A minibinder against a pentapeptide repeat protein

The target is a pentapeptide repeat-containing protein from Pseudomonas mohnii, or possibly one domain of it: MLEGFSLACCDLSYSNLQHCNLRKASLQRSRLNWANLARSMLVATDLLNIEALYANFSDCKINKAMAMSSNFRHSTFLGANINACVLNGSDFTGSDLQPSTFQRNELYNVILPPGFKPFRIDYSSPPDPDVTP

The starting binder has 73 residues: MSDDVKILKVSNLKLYKNKYGDLKFKVNVEYEYKGEIKYKRFNPTFFPDDDDEDPLDIQMLKFLKLYILGYNQ

Backbone model:
């Protein structure tokens, strides 16, 4: 049970993290290359600036996750639920991005696999220009 | 800690719902990142976590800190 745990800045490459409850956990800046997270719960999970090359996210519940500026190249999301996440700046190049649901995500500056067409429901809002104090 | 975001001041907060009912907010933020003071107005979409014990304002602040950190990556 890893709910609420800090696993930030960890090298979890090749780890077996299947069926894990990672609700509200932080994996910020961690390496998950070749990690198996299939069927895990990533609800309200901090996935900011992770490296997840060739990682397996099949059948994950990925809701309300903060996953900005993350590297998901060559990962798989077959059957995943990916909803209400902030994915800005993330890279899905070469990924098997075939989720069961993919709705209401922020996608500013996201690199998506060719042919993937997300639902476009008001999910991109770049910051306003610089302001003075 | 050295690469974290330190929120120094928030102002001009406006909450609204878009046409799909999603909660959005606009807020001016003065923050410190890597020793520099920065000033930005952010307009994220925020999805409250109904299963979280934290009140909404605490959830928004935690979310905003992560959002700004991600913006600066």
């Amino acid at each position: 049970m890893l709910e609420g745990f800090s696993l930030a800045c960890c090298d979890l490459s090749y780890s077996n993290l299947q069926h894990c409850n990672l609700r509200k956990a932080s994996l910020q800046r961690s390496r998950l290359n070749w990690a198996n997270l299939a069927r895990s719960m990533l609800v309200a999970t901090d996935l900011l600036n992770i490296e997840a090359l060739y990682a397996n996210f099949s059948d994950c519940k990925i809701n309300k996750a903060m996953a900005m500026s993350s590297n998901f190249r060559h990962s798989t999301f077959l059957g995943a639920n990916i909803n209400a996440c902030v994915l800005n700046g993330s890279d899905f190049t070469g990924s098997d991005l075939q989720p069961s649901t993919f709705q209401r995500n922020e996608l500013y500056n996201v690199i998506l696999p060719p042919g993937f067409k997300p639902f476009r429901i008001d999910y991109s809002s770049p910051p306003d220009p610089d302001v003075t104090p | 800690m050295s690469d974290d975001v330190k929120i120094l001041k928030v102002s001009n907060l406006k909450l609204y719902k878009n046409k799909y009912g999603d909660l959005k907010f606009k807020v001016n933020v003065e923050y410190e990142y890597k020793g520099e003071i920065k000033y930005k107005r952010f307009n994220p979409t925020f999805f409250p976590d109904d299963d979280d014990e934290d009140p909404l304002d605490i959830q928004m602040l935690k979310f905003l800190k992560l959002y700004i950190l991600g913006y600066n990556q």

The site is made of target loops. It offers nonpolar side chains (Leu48, Met66, Met68, Val86), basic ones (Arg23, Lys24, Lys64, Arg104), the acids Asp46 and Glu106, and a proline-rich C-terminal stretch. The binder meets it with a helix, several strands and their adjoining loops. Nothing here is measured: all structures and effects on binding are a model's predictions. Each round alters the best design so far, called the parent, and is judged against it.

Round 1 puts alanine in place of the binder's Phe47, and the modelled interaction gets weaker. From its loop, the phenyl ring rests against target Lys64, Ala84 and Arg104, whereas alanine reaches only Lys64. The ring probably contributes by covering Ala84 and the hydrocarbon stems of the basic side chains.

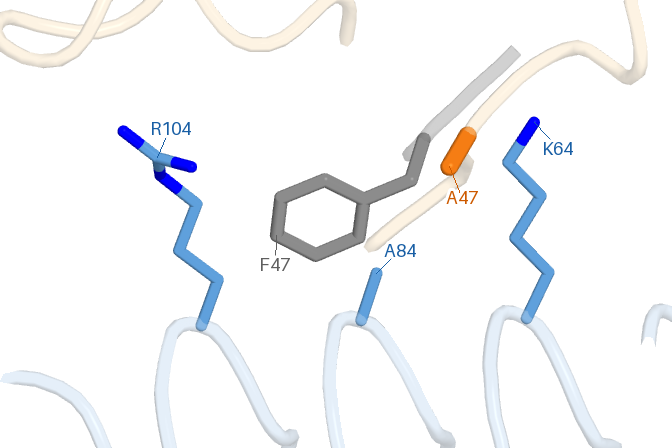
Alanine (orange) in place of binder Phe47 (gray), with target Lys64, Ala84 and Arg104 (blue). Only one of the repeated predictions is pictured each time, with dashes for its possible hydrogen bonds; the text counts only contacts that most of the models share.

Round 2 brings arginine in place of binder Lys24 and glutamate in place of Asp51. The modelled interaction strengthens, and this becomes the parent. Loop residue Glu51 keeps a backbone hydrogen bond to target Arg23 and adds a salt bridge, plausibly through its longer reach. Strand residue 24 trades a hydrogen bond to target Ser125 for a glancing contact with Tyr123. Either change could be responsible.

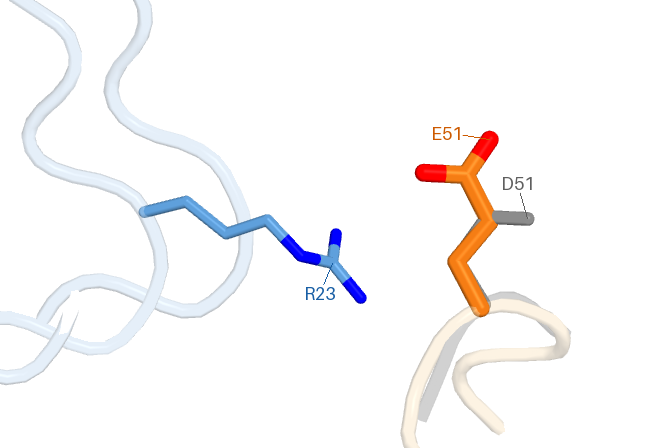
Glutamate in place of binder Asp51, with target Arg23.

In round 3, aspartate in place of binder Asn18 and arginine in place of Tyr39 leave the modelled interaction about the same. Both lie on strands. Asp18 retains the hydrogen bond to target Tyr123 and also leans against that residue, while position 39 loses target Pro133. The effects may cancel or both be small, and the parent stays.

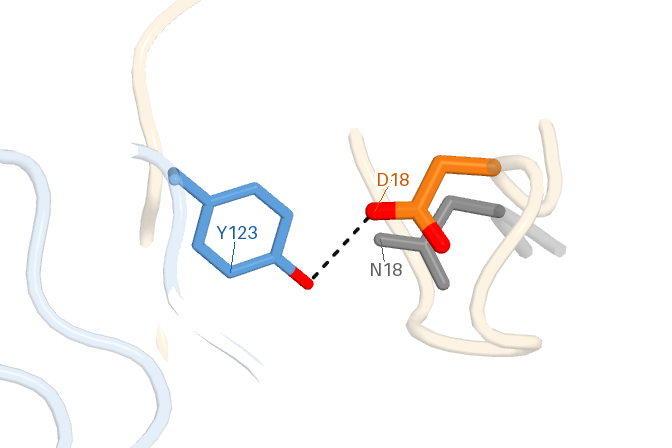
Aspartate in place of binder Asn18, with target Tyr123.

Round 4 gives the binder tryptophan in place of Glu51, glutamine in place of Asp52 and histidine in place of Leu66. The modelled interaction gets far weaker. In the parent, the loop acids pair with target Arg23 and Lys24, and the helix leucine lies against target Asp46 and Met66. The variant cannot be placed reliably, so disruption of those contacts is only a likely explanation.

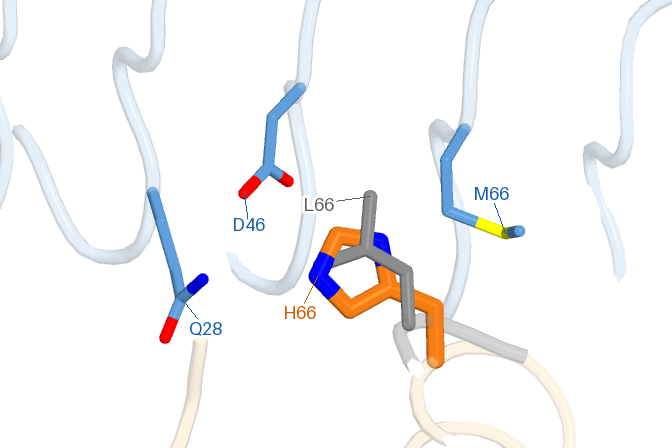
Histidine in place of binder Leu66, with target Gln28, Asp46 and Met66.

With tyrosine in place of binder Asp22, methionine in place of Arg41 and tryptophan in place of Gln73, round 5 greatly weakens the modelled interaction. Tyr22 still touches target Arg104 but cannot form the aspartate's salt bridge. Met41 leaves target Val131, and the terminal Trp73 spreads over target Gln28, Arg29 and Asn49 without glutamine's hydrogen bond. The whole binder shifts, and its Thr45 loses a backbone hydrogen bond to target Glu106, so the damage is hard to assign.

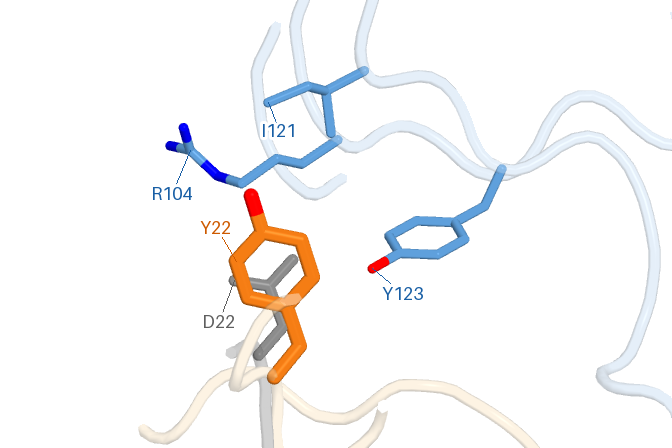
Tyrosine in place of binder Asp22, with target Arg104, Ile121 and Tyr123.

Round 6 tries isoleucine in place of binder Pro48 and lysine in place of Leu66, and the modelled interaction is much weaker. Loop position 48 keeps its backbone hydrogen bond to target Lys64. Lys66 stays against target Met66 but loses contact with Asp46, despite their opposite charges. A charge beside nonpolar surface may be costly, as may the loss of proline's rigidity.

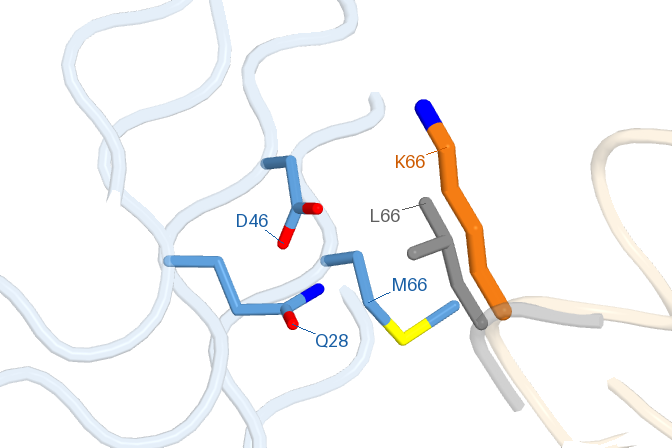
Lysine in place of binder Leu66, with target Gln28, Asp46 and Met66.

Round 7 combines aspartate in place of binder Asn18, glutamate in place of Asp57 and methionine in place of Gln73. The modelled interaction gets stronger, and all three are carried forward. Glutamine's hydrogen bond to target Asn49 gives way to a flexible, nonpolar chain lying along target Arg29, Leu48 and Asn49. Neither new acid makes a lasting contact here, so Met73 is the likeliest contributor, though it is not tested alone.

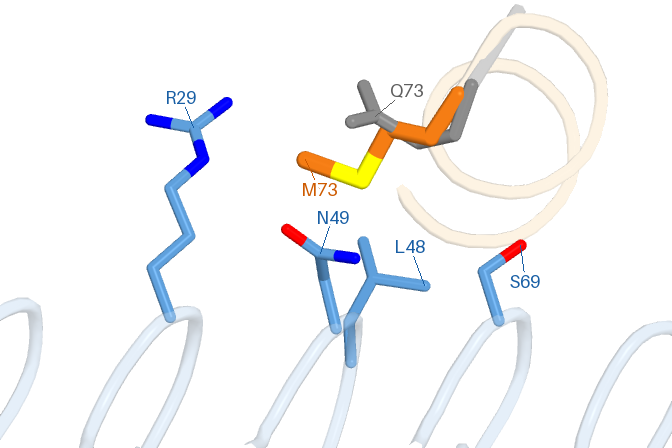
Methionine in place of binder Gln73, with target Arg29, Leu48, Asn49 and Ser69.

Round 8 introduces tryptophan in place of binder Tyr20, methionine in place of Lys40 and lysine in place of Glu51. The modelled interaction holds level, and none is kept. Tryptophan covers target Arg120 and Ile121 as tyrosine does, and Met40 finds target Pro127 and Pro129. Lys51 touches target Arg23 without a salt bridge, so that bridge is either dispensable or offset by the new contacts.

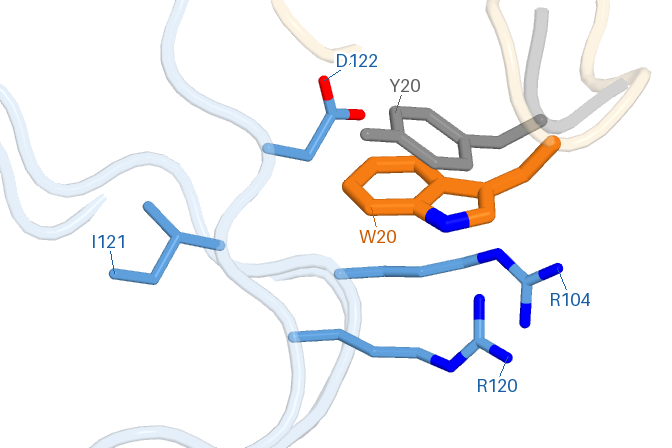
Tryptophan in place of binder Tyr20, with target Arg104, Arg120, Ile121 and Asp122.

In round 9 the binder's helix receives leucine in place of Gly70 and tryptophan in place of Tyr71. A far weaker modelled interaction results. The parent's glycine grazes target Leu48, Met68 and Ser69, and its tyrosine meets target Pro127. No dependable bound arrangement emerges for the variant. Leucine may not fit where the helix passes so close, although the larger ring could also be at fault.

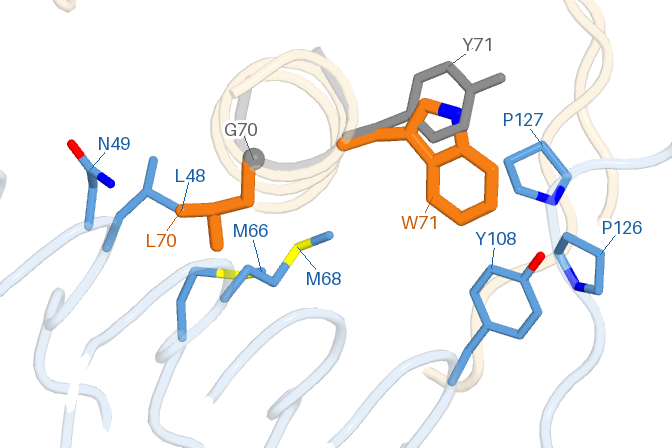
Leucine and tryptophan in place of binder Gly70 and Tyr71, overlaid on the parent's pose, with target Leu48, Asn49, Met66, Met68, Tyr108, Pro126 and Pro127.

Lysine in place of binder Glu53, in round 10, leaves the modelled interaction essentially unchanged. Neither side chain engages the target from this loop position, which probably explains why reversing the charge is tolerated. Binder Arg41 and Tyr71 lose contacts at no evident cost, and the parent is retained.

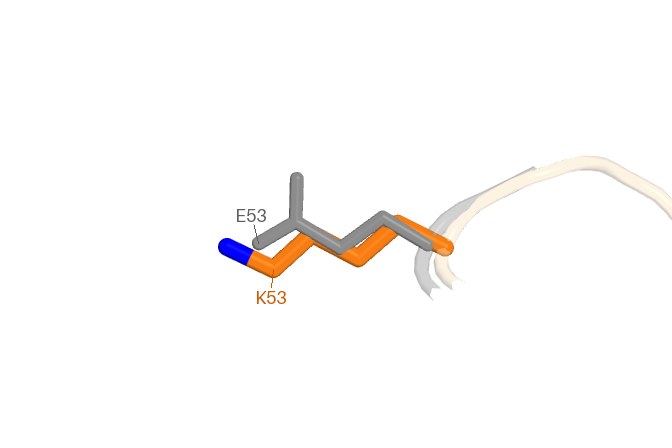
Lysine in place of binder Glu53, with no target residue near enough to draw.

Round 11 sets phenylalanine in place of binder Tyr20 and tyrosine in place of Arg41, with little effect on the modelled interaction. Position 20 withdraws from target Arg120 and Ile121, and position 41 exchanges target Asp128 and Val131 for Pro126. A salt bridge from binder Lys40 to target Asp130 appears and may compensate. Neither change is adopted.

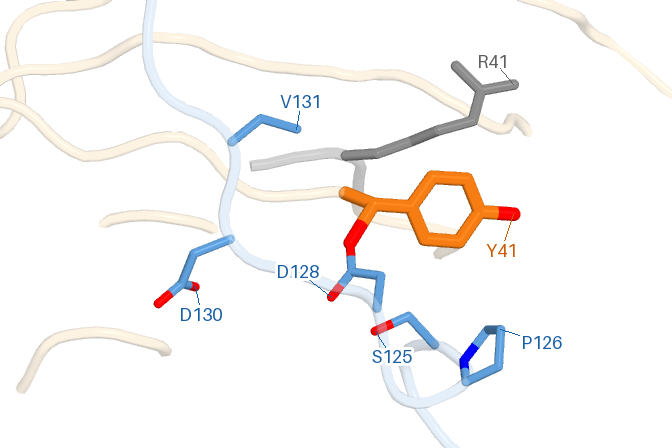
Tyrosine in place of binder Arg41, with target Ser125, Pro126, Asp128, Asp130 and Val131.

Round 12 has glutamine in place of binder Asp22, and the modelled interaction weakens. The strand aspartate lies against target Arg104 and forms a salt bridge with it, while the neutral, longer glutamine touches target Tyr123 instead. This lone change suggests that the charge pair matters, which also fits the result with tyrosine in round 5.

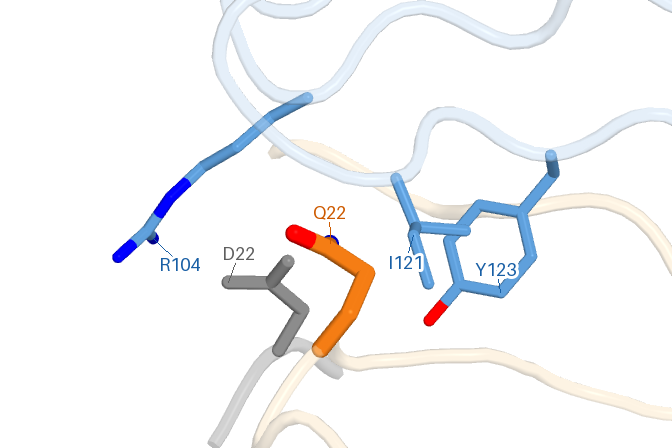
Glutamine in place of binder Asp22, with target Arg104, Ile121 and Tyr123.

Round 13 has aspartate in place of binder Asn28, and the modelled interaction strengthens, giving a new parent. The strand asparagine touches target Val131, but aspartate has no persistent partner, and binder Tyr39, Arg41 and Tyr71 also lose contacts with the target's C-terminal stretch. The contacts do not explain this gain.

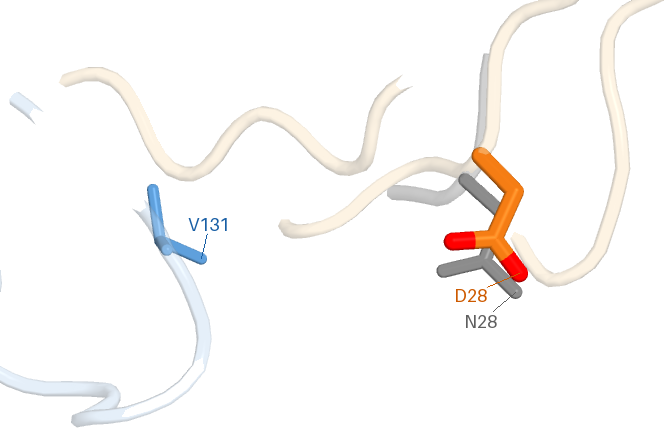
Aspartate in place of binder Asn28, with target Val131.

In round 14, phenylalanine in place of binder Lys26 and leucine in place of Met73 make the modelled interaction weaker. Strand position 26 gives up a salt bridge with target Asp128 for nonpolar contact with Val131 and Pro133. The shorter, branched leucine keeps target Leu48 and Asn49 but misses Arg29. Either loss could account for the decline.

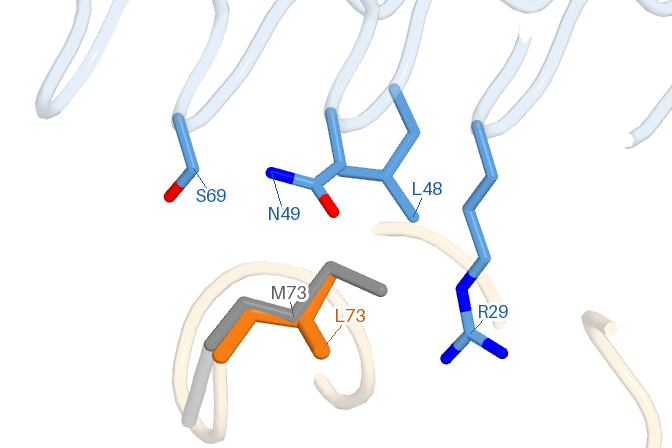
Leucine in place of binder Met73, with target Arg29, Leu48, Asn49 and Ser69.

Round 15 puts tyrosine in place of binder Phe47 and isoleucine in place of Asp49. The modelled interaction gets weaker. Tyrosine keeps the phenyl ring's partners, while isoleucine replaces a salt bridge to target Arg23 with contact against target Lys24 and Ala44. The lost charge pair is the more visible cause, but a penalty for the added hydroxyl cannot be excluded.

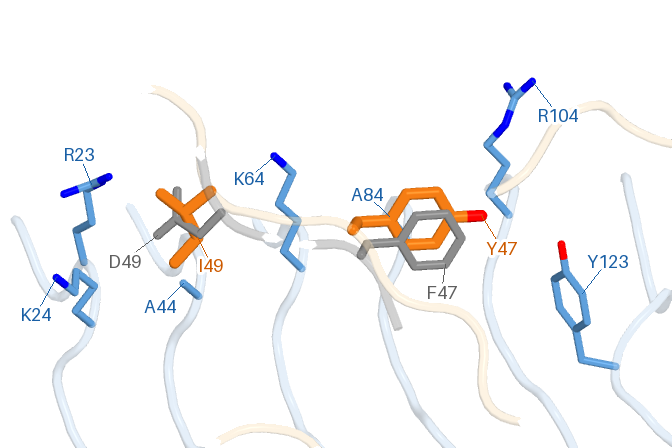
Tyrosine and isoleucine in place of binder Phe47 and Asp49, with target Arg23, Lys24, Ala44, Lys64, Ala84, Arg104 and Tyr123.

With glycine in place of binder Arg24 and glutamate in place of Leu66, round 16 yields a much weaker modelled interaction. Glycine forfeits arginine's hydrogen bond to target Tyr108 and its contact with Pro127, and may loosen the strand. Glu66 still touches target Met66 but brings a negative charge near target Asp46, where repulsion is likely. Binder Thr45 also loses part of its hold on target Glu106.

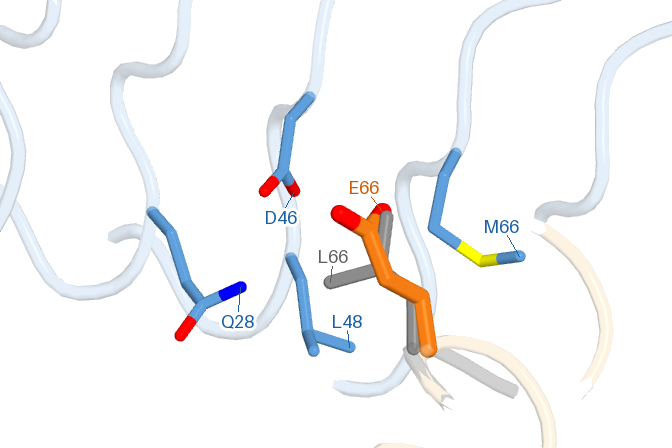
Glutamate in place of binder Leu66, with target Gln28, Asp46, Leu48 and Met66.

Round 17 tries alanine in place of binder Asp18, and the modelled interaction is weaker. In this parent the aspartate sits against target Tyr123 and hydrogen-bonds to it. Alanine does neither, and binder Thr45 loses that tyrosine too. Asp18 thus appears useful here, although it shows no stable contact in round 7.

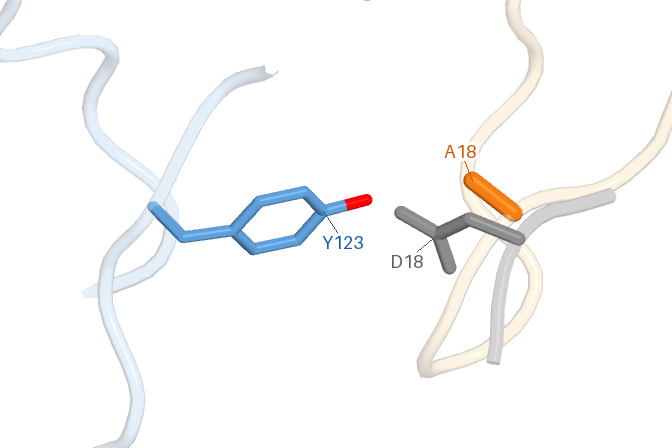
Alanine in place of binder Asp18, with target Tyr123.

The best design is the one from round 13, with a confidently predicted interface and a modelled interaction far stronger than at the start. It has acquired Asp18, Arg24, Asp28, Glu51, Glu57 and Met73: MSDDVKILKVSNLKLYKDKYGDLRFKVDVEYEYKGEIKYKRFNPTFFPDDEDEDPLEIQMLKFLKLYILGYNM

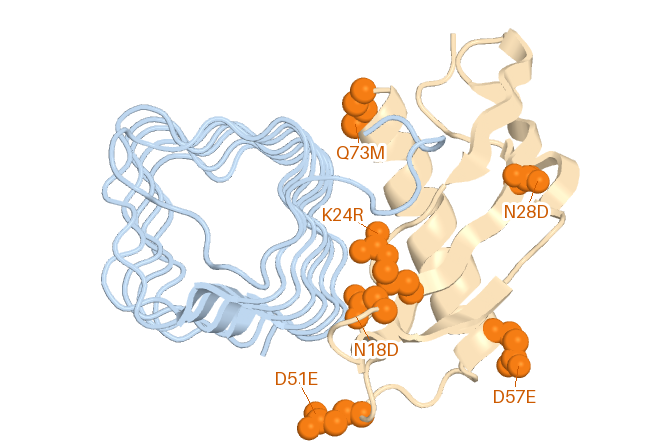
The final complex, with the target pale blue, the binder pale orange and side chains that differ from the start as orange spheres.

The predictions favor a binder whose helix lays Phe63, Leu66, Tyr67 and Leu69 across the target's nonpolar residues, although only Leu66 among these is varied. They also favor an aromatic ring at binder position 47 and, less certainly, a long, flexible nonpolar chain at 73. Around these, binder acids suit the target's basic and hydrogen-bonding groups: Asp22 for Arg104, Asp18 for Tyr123 and, on evidence from combined changes, Asp49 and Glu51 for Arg23 and Asp52 for target Lys24. Binder Thr45 and Tyr67 hydrogen-bond to target Glu106, while binder Arg24 and Lys26 meet target Tyr108 and Asp128. Aspartate is preferred at binder position 28 for no visible reason.

Binder positions 20, 39, 40, 41 and 53 appear more forgiving. The predictions argue against trimming Phe47 or Asp18 to alanine and against neutralizing Asp22. Polar or charged residues at 66 and added bulk at 70 and 71 are also best avoided, since each accompanies a large predicted loss, though always alongside other changes.